The target is PTS sugar transporter subunit IIA from Enterococcaceae: MQQGRILKVGEQAVDKEENILIFFGENITEGLRPYSVVQSIDEPEKIELSVGDKILFGQQEYQVTYVGRLVNQNLQTIQHTSFVFSDEPQDKLTSSVYLTPAKLPDISAGMTITYC

The starting binder is a nanobody, numbered sequentially along its chain: EVQLVESGGGVVQPGGSLRLSCAASGFTFSSYNMHWVRQAPGKGPEWVSSIARIKSIKLYADSVKGRFTISRDNSKNTLYLQMNSLRPEDTALYYCARTNDDDPTGLERGSGIDYSSQGTLVTVSS

Predicted complex (target, then binder):
């Protein structure tokens, strides 16, 4: 179990027409900041997501249904993944985690993210 | 089979314009971040521009910002680069690429390219 904290939510990070949130660590490039959620994960090198694991956005519980090939490496190094709130992946995406239920969580700066 | 085929290169005077096209097939085009990369004679590859699959993100190298515009038409599986106010230093082989990452992680660096086209030559000279 690893915990992170949302540091900032970009002005264009949440779009109700797209059930996707893009997360990055603090070293995110300036071009991507407006579109992204910036997080800080405690001991990110220990994260290892698998299908069936839980992720909590605050108290909002989601279950992992797909983990892209590069997700764990990206989380461990640059604290990056795209969370896709959809029940089934459409393609073999390499940097995305699919989560159920298929709805966006409420998010805000200061929120704890728990990687169970 | 993944294919990327570009066109639109040629010879143009400084201050001129060109529009490059990159036709994609063999994959779900709308699910990928796409890039333009250029390579000037005797130099290494230089990232030019990227367009994300989501959120309409468009990114540009400082050397082309304000002069080049990237776009895509998902219904035609085609990527475009509109190049205005061309300079002699824009002379290069231009090619399109996709990342092996469906996320914008590689947008500004061109990292993770798993397939690229062969290139179309743009020559800007008086």
């Amino acid at each position: 179990m690893q915990q992170g904290r949302i540091l900032k939510v970009g002005e264009q990070a949440v779009d109700k027409e797209e059930n996707i949130l893009i997360f990055f660590g603090e070293n995110i490039t300036e071009g991507l900041r407006p579109y992204s959620v910036v997080q800080s994960i405690d001991e990110p090198e220990k994260i290892e997501l698998s299908v069936g694991d839980k992720i909590l956005f605050g108290q909002q519980e989601y279950q992992v249904t797909y983990v892209g090939r590069l997700v764990n490496q990206n989380l461990q190094t640059i604290q990056h993944t795209s969370f896709v709130f959809s029940d089934e992946p459409q393609d073999k995406l390499t940097s995305s985690v699919y989560l159920t239920p298929a709805k966006l969580p409420d998010i805000s700066a200061g929120m704890t993210i728990t990687y169970c | 089979e993944v294919q990327l085929v570009e066109s639109g290169g040629g010879v143009v005077q400084p201050g001129g314009s060109l529009r490059l096209s990159c036709a994609a097939s063999g994959f779900t085009f709308s699910s990928y971040n796409m890039h333009w990369v250029r390579q000037a004679p005797g130099k290494g590859p230089e990232w030019v521009s990227s367009i994300a699959r989501i959120k309409s993100i468009k990114l540009y190298a400082d050397s082309v910002k304000g002069r080049f515009t990237i776009s895509r038409d998902n219904s035609k599986n085609t990527l475009y680069l509109q190049m205005n106010s061309l300079r002699p230093e824009d002379t290069a082989l231009y090619y399109c690429a996709r990342t092996n990452d469906d996320d914008p992680t590689g947008l500004e660096r061109g990292s993770g390219i798993d397939y690229s086209s062969q290139g179309t030559l743009v020559t800007v000279s008086s």

None of these binders has been made or tested; all structures and binding effects are predictions.

## Variant 1: K58T/T105S

Does K58T/T105S favour or disfavour binding? Neither: predicted binding matches the starting design, which remains the template, our best design so far.

In CDR3, T105 touches and hydrogen-bonds to target H80, whereas the smaller serine rests against target F24. In CDR2, position 58 goes from no stable contact to grazing target Y35. Binder P104 loses its packing while binder R53 and D102 gain contacts, so the changes may cancel.

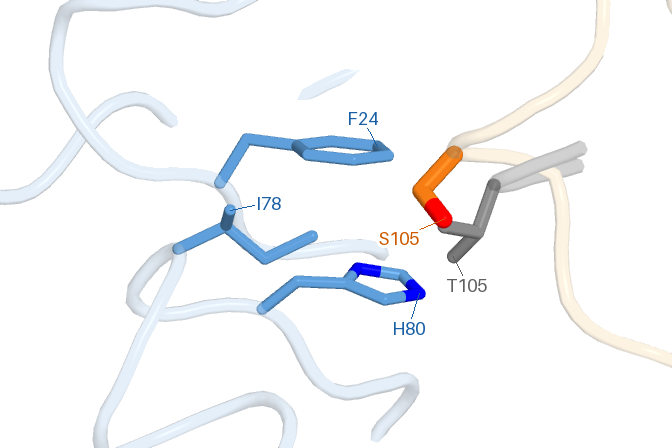
T105S beside target F24 and H80, with the old side chain gray, the new one orange and target residues blue. Each close-up shows one of several predicted models, with close polar atoms joined by dashes; some don't hold up in repeat predictions, and the text doesn't count them.

## Variant 2: I57Q/N100Q

Suppose we introduce I57Q/N100Q. Is binding predicted to drop? Yes, sharply.

In the template, I57 lies against target Y35, and the backbone of N100 hydrogen-bonds to target T94. The variant cannot be placed reliably, so its contacts are unknown. Polar glutamine may be a poor partner for the tyrosine ring, but either mutation could be responsible.

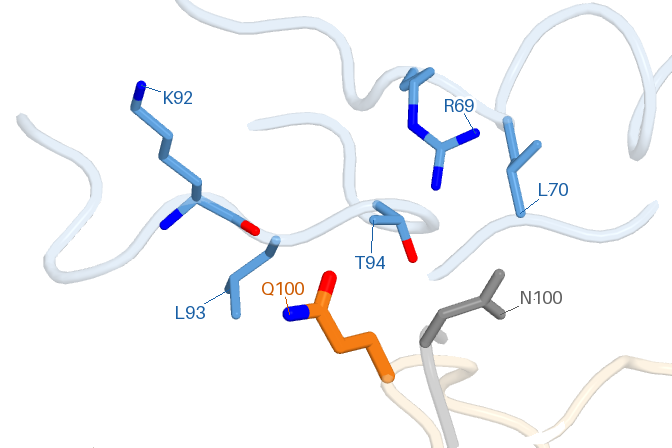
N100Q overlaid on the template's pose, near target L93 and T94.

## Variant 3: K55G/D101N

Is K55G/D101N predicted to bind more strongly? No, it appears to bind more weakly.

Binder K55 forms a salt bridge with target E18, hydrogen-bonds to the backbone of target A13 and leans on target I22. Glycine removes that side chain, while D101N takes the charge off a partner of target S95. Both could matter, though no dependable pose emerges to check.

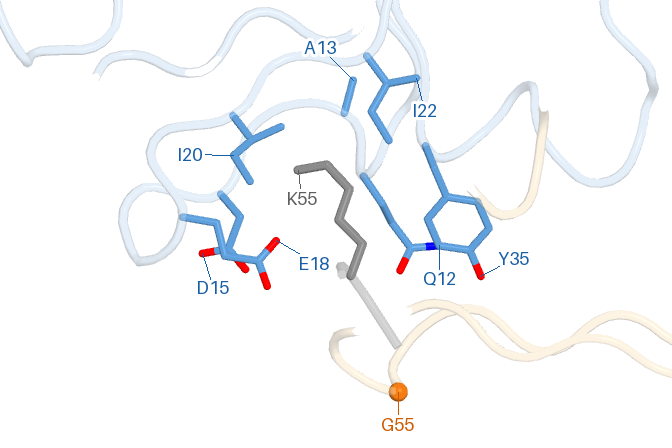
K55G overlaid on the template's pose, near target A13, E18 and I22.

## Variant 4: N100G/E108R

In the model, does N100G/E108R tighten or loosen the complex? Neither; it holds about as well as before.

Binder position 100 loses its backbone bond to target T94, and arginine keeps neither the hydrogen bond nor the packing that E108 has with target T29. Binder D102 also sheds some hydrogen bonds, while binder K55 gains packing against target E18. The contacts don't explain why these losses cost so little.

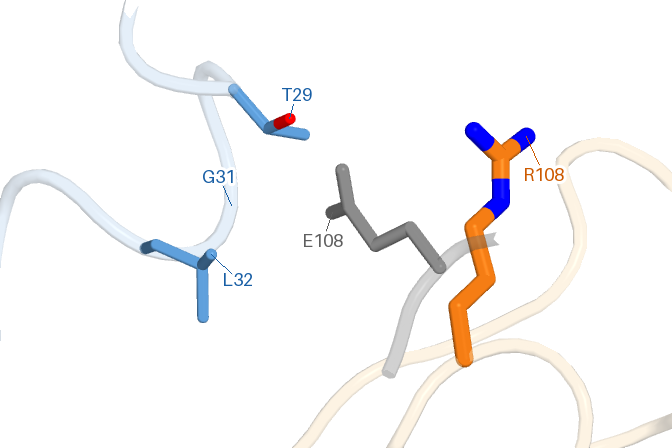
E108R with target T29, G31 and L32.

## Variant 5: I57P/D101S

Is the nanobody a worse binder after I57P/D101S? Yes, it is predicted to bind less well.

The mutations replace the binder's partners for target Y35 and S95, and the resulting pose is uncertain. Proline restricts the backbone and may distort CDR2, while serine has less reach than aspartate and no charge.

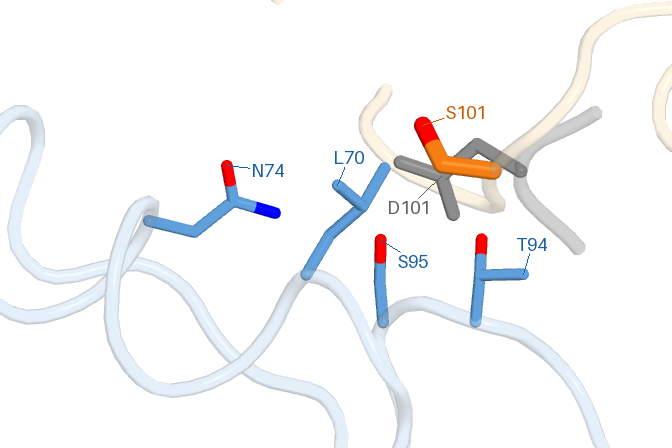
D101S near target T94 and S95.

## Variant 6: K55I/D103Y

Does K55I/D103Y weaken the interaction? Yes, the modelled interaction weakens.

Isoleucine cannot keep lysine's salt bridge to target E18. Tyrosine puts a large ring where binder D103 hydrogen-bonds to target S82 and sits against target S95. Crowding is plausible, but without a trustworthy pose it remains a guess.

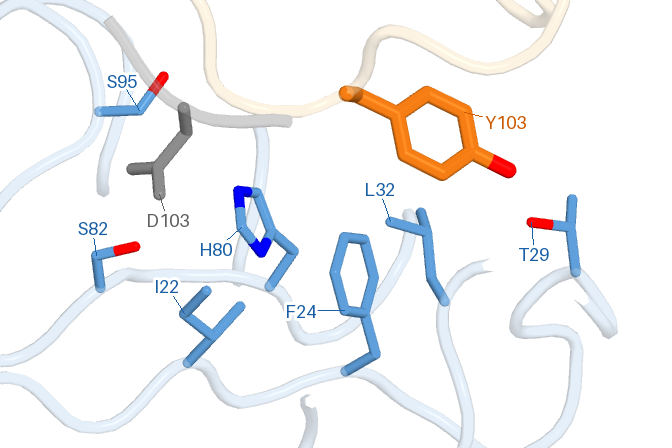
D103Y overlaid on the template's pose, near target H80, S82 and S95.

## Variant 7: I57L/L59E

Does I57L/L59E favour or disfavour binding? It strongly disfavours predicted binding.

In the template, I57 and L59 cover a largely nonpolar helical patch formed by target G31, L32 and Y35. No clear binding mode emerges for the variant. Burying a charged glutamate there would probably be costly, and even leucine may fit the tyrosine differently from isoleucine.

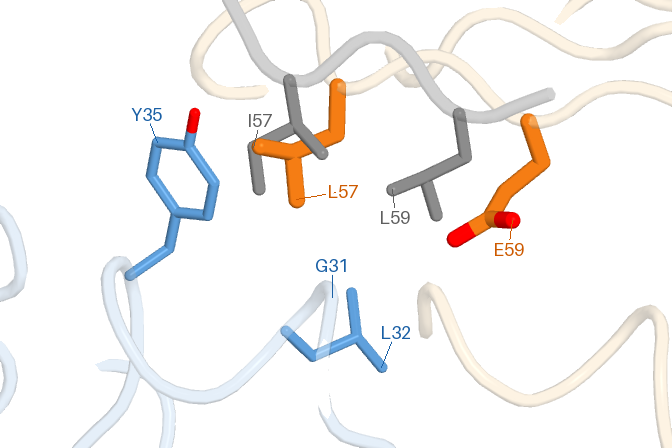
I57L/L59E with target G31, L32 and Y35.

## Variant 8: N100R/E108K

If we introduce N100R/E108K, is binding predicted to drop? Yes, it is.

The template's bonds to target T94 and T29 are at stake again, and the new contacts cannot be read with confidence. Since N100G/E108R gives up those bonds and stays level, their loss alone is an unlikely cause. Arginine's bulk at binder position 100 is one possibility.

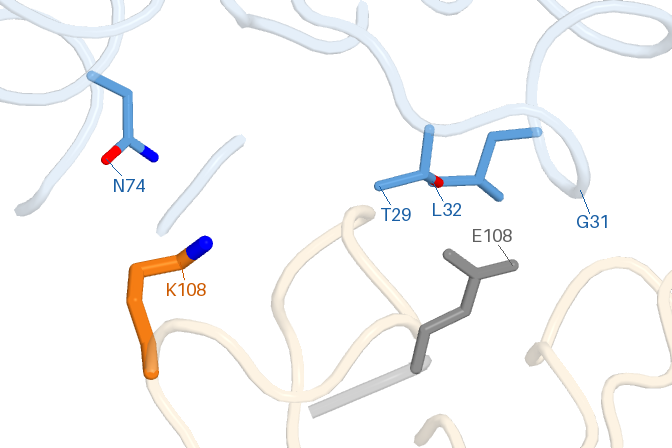
E108K overlaid on the template's pose, near target T29 and L32.

## Variant 9: I57T/D103E

Is I57T/D103E predicted to bind more strongly? No, it appears far weaker.

Threonine offers target Y35 less nonpolar surface than isoleucine does. Glutamate keeps the charge of binder D103 but may overshoot its hydrogen bond to target S82. With the pose unresolved, both explanations are tentative.

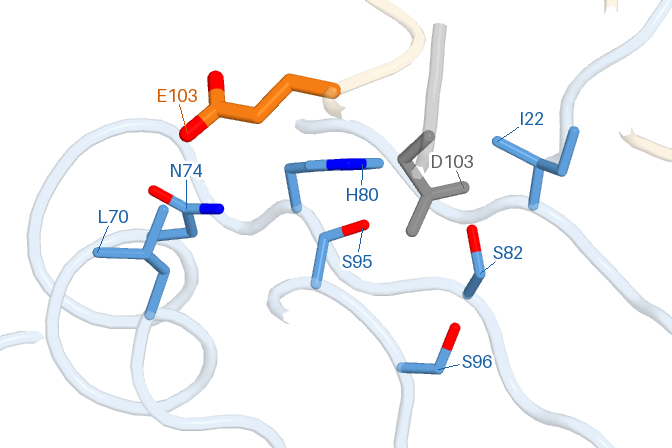
D103E near target H80, S82 and S95.

## Variant 10: I54L/D103L

Does I54L/D103L tighten or loosen the modelled complex? Neither; it comes out about even.

Binder position 54 keeps its contact with target I20 but leaves target I22. Leucine at 103 trades target S82 and S95 for the hydrophobic I22 and F24. The pose shifts, binder P104 loses its packing, and binder E108 loses its hydrogen bond to target T29, so the new contacts may only offset the lost ones.

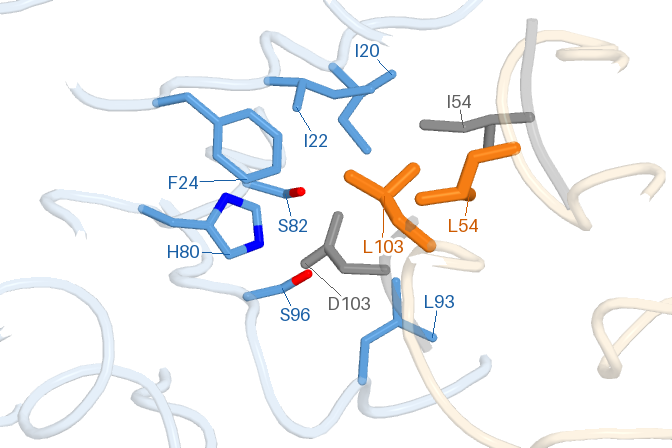
I54L/D103L with target I20, I22, F24 and S82.

## Variant 11: I57F/T105I

Does I57F/T105I make a worse binder than the template? Yes, according to the prediction.

Phenylalanine brings more bulk toward target Y35, and isoleucine lacks the hydroxyl that binder T105 offers target H80. The variant has no reliable pose. Every replacement of binder I57 so far accompanies a decline, which suggests a specific fit, although none is tested alone.

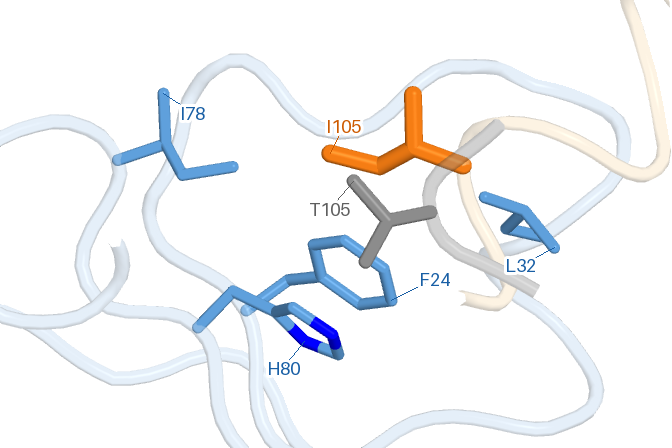
T105I near target F24, L32 and H80.

## Variant 12: N100S/D103L

Does N100S/D103L weaken the interaction? No, the predicted interaction is essentially unaffected.

Binder position 100 lets go of target T94, and binder K55 loses its backbone bond to target E18. Leucine at 103 gives up the hydrogen bond to target S82 and this time only brushes its surroundings. Alongside the earlier level results, this suggests that neither N100 nor D103 is essential to the binder.

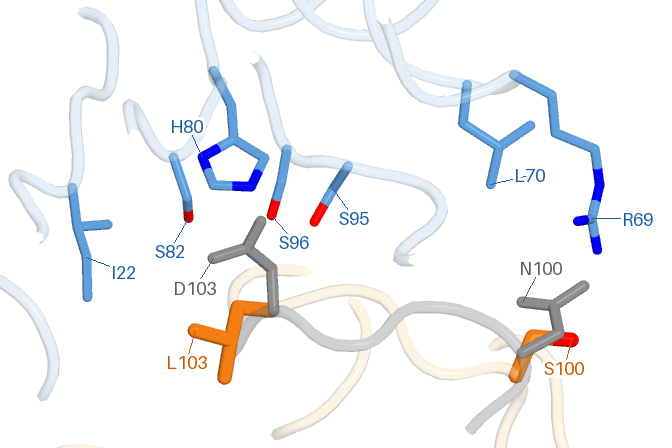
N100S/D103L with target I22, H80, S82 and S95.

## Variant 13: K55L/S111A

Does K55L/S111A favour or disfavour binding? It favours predicted binding, and this variant becomes the template.

Leucine gives up the salt bridge to target E18 and the hydrogen bond to target A13. It keeps the backbone bond to E18 and nestles against target E18, I20 and I22. Nearby, the backbone of binder K58 gains a hydrogen bond to target Y35. Framework position 111 has no lasting contact before or after.

An exposed salt bridge is often worth little, so covering the target's isoleucines may be the better bargain, though S111A could also contribute. Hydrophobicity is no guarantee: K55I/D103Y fares worse, perhaps because of isoleucine's shape or the accompanying tyrosine.

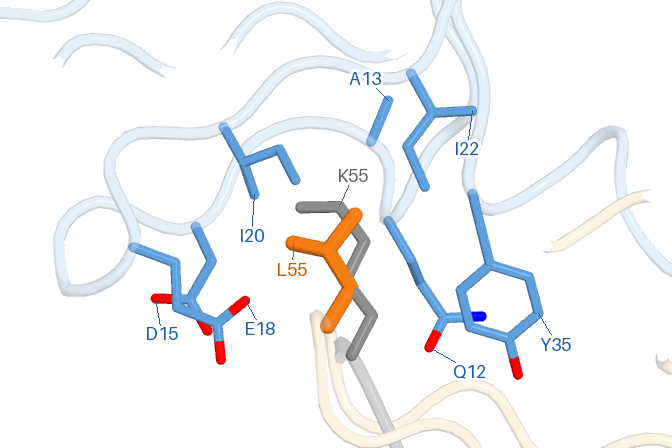
K55L with target A13, E18, I20 and I22.

## Variant 14: S56G/G106L

Suppose we add S56G/G106L to the new template. Is binding predicted to drop? No, it is predicted to rise, and both mutations join the template.

Binder position 56 only grazes target Y35 either way, and position 106 makes no steady contact as glycine or leucine. Binder D103 even loses a hydrogen bond to target H80 and its packing against target S95. The contacts don't explain the gain; adding one glycine and removing another may change which shapes the loops prefer.

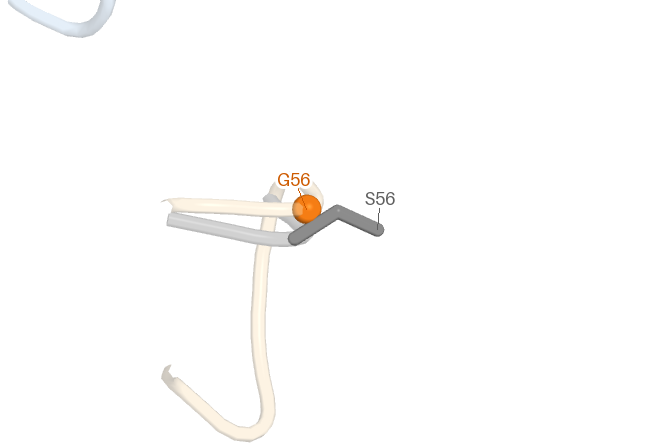
S56G, with no target residue close enough to be drawn.

## Variant 15: L55M/D102F

Is L55M/D102F predicted to bind more strongly? No, it appears to bind much more weakly.

In the template, D102 rests against target L93 and S95 and hydrogen-bonds to the target backbone from T94 to S96, as well as to the T94 and S96 side chains. Phenylalanine can make none of these bonds and contacts target I22 instead. Methionine at 55 touches target A13, E18 and I20, but loses I22 and the backbone bond to E18. Binder K58 also loses its bond to target Y35.

Binder D101 and D103 pick up bonds to target T94 and S95, apparently too little to compensate. The lost aspartate network is a likely cause, though the two mutations are not separated.

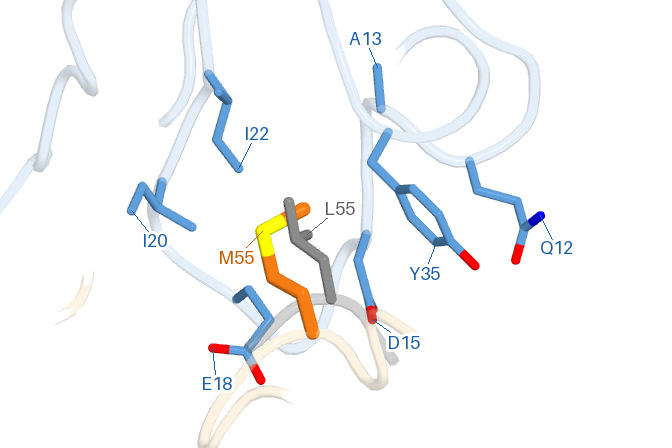
L55M with target A13, E18, I20 and I22.

## Variant 16: K58F/D102L

In the model, does K58F/D102L tighten or loosen the complex? It loosens it greatly.

No convincing pose emerges, but a leucine side chain cannot reproduce the hydrogen bonds from binder D102 to target T94, S95 and S96. Binder K58 holds target Y35 through its backbone, which phenylalanine could in principle still do. That points toward D102 again, without proving it.

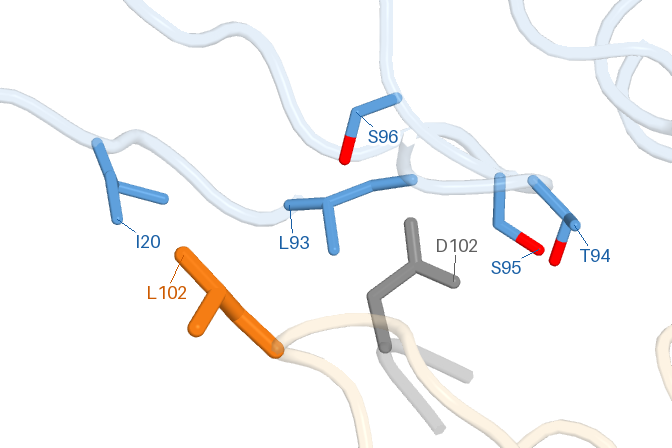
D102L near target L93, T94, S95 and S96.

## What the predictions favour

The best design carries K55L/S56G/G106L/S111A: EVQLVESGGGVVQPGGSLRLSCAASGFTFSSYNMHWVRQAPGKGPEWVSSIARILGIKLYADSVKGRFTISRDNSKNTLYLQMNSLRPEDTALYYCARTNDDDPTLLERGAGIDYSSQGTLVTVSS

It is predicted to bind far better than the starting nanobody, with moderate confidence in the modelled interface.

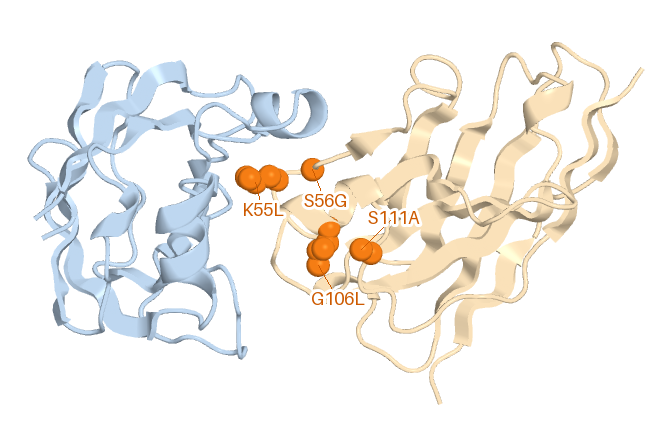
The final complex, with the target pale blue, the binder pale orange and side chains that differ from the start as orange spheres.

In CDR2, the predictions favour aliphatic side chains: leucine at 55 against target I20 and I22, isoleucine at 57 against target Y35, and leucine at 59 against target G31 and L32. The binder backbone at 55 and 58 adds hydrogen bonds to target E18 and Y35.

In CDR3, they favour aspartate at 102, a short polar side chain that engages the target from T94 to S96. Binder P104 and T105 cover target F24, with the proline also reaching target L32 and H80. Binder E108 bonds to target T29 but seems more replaceable, as do N100 and D103. Binder G56, L106 and A111 come with the predicted gains despite little or no direct contact.

Because mutations come in pairs, advice on any one position is an inference. With that caveat, the predictions argue against hydrophobic replacements for binder D102, substitutions at I57, a negative charge at 59 and removing the side chain at 55.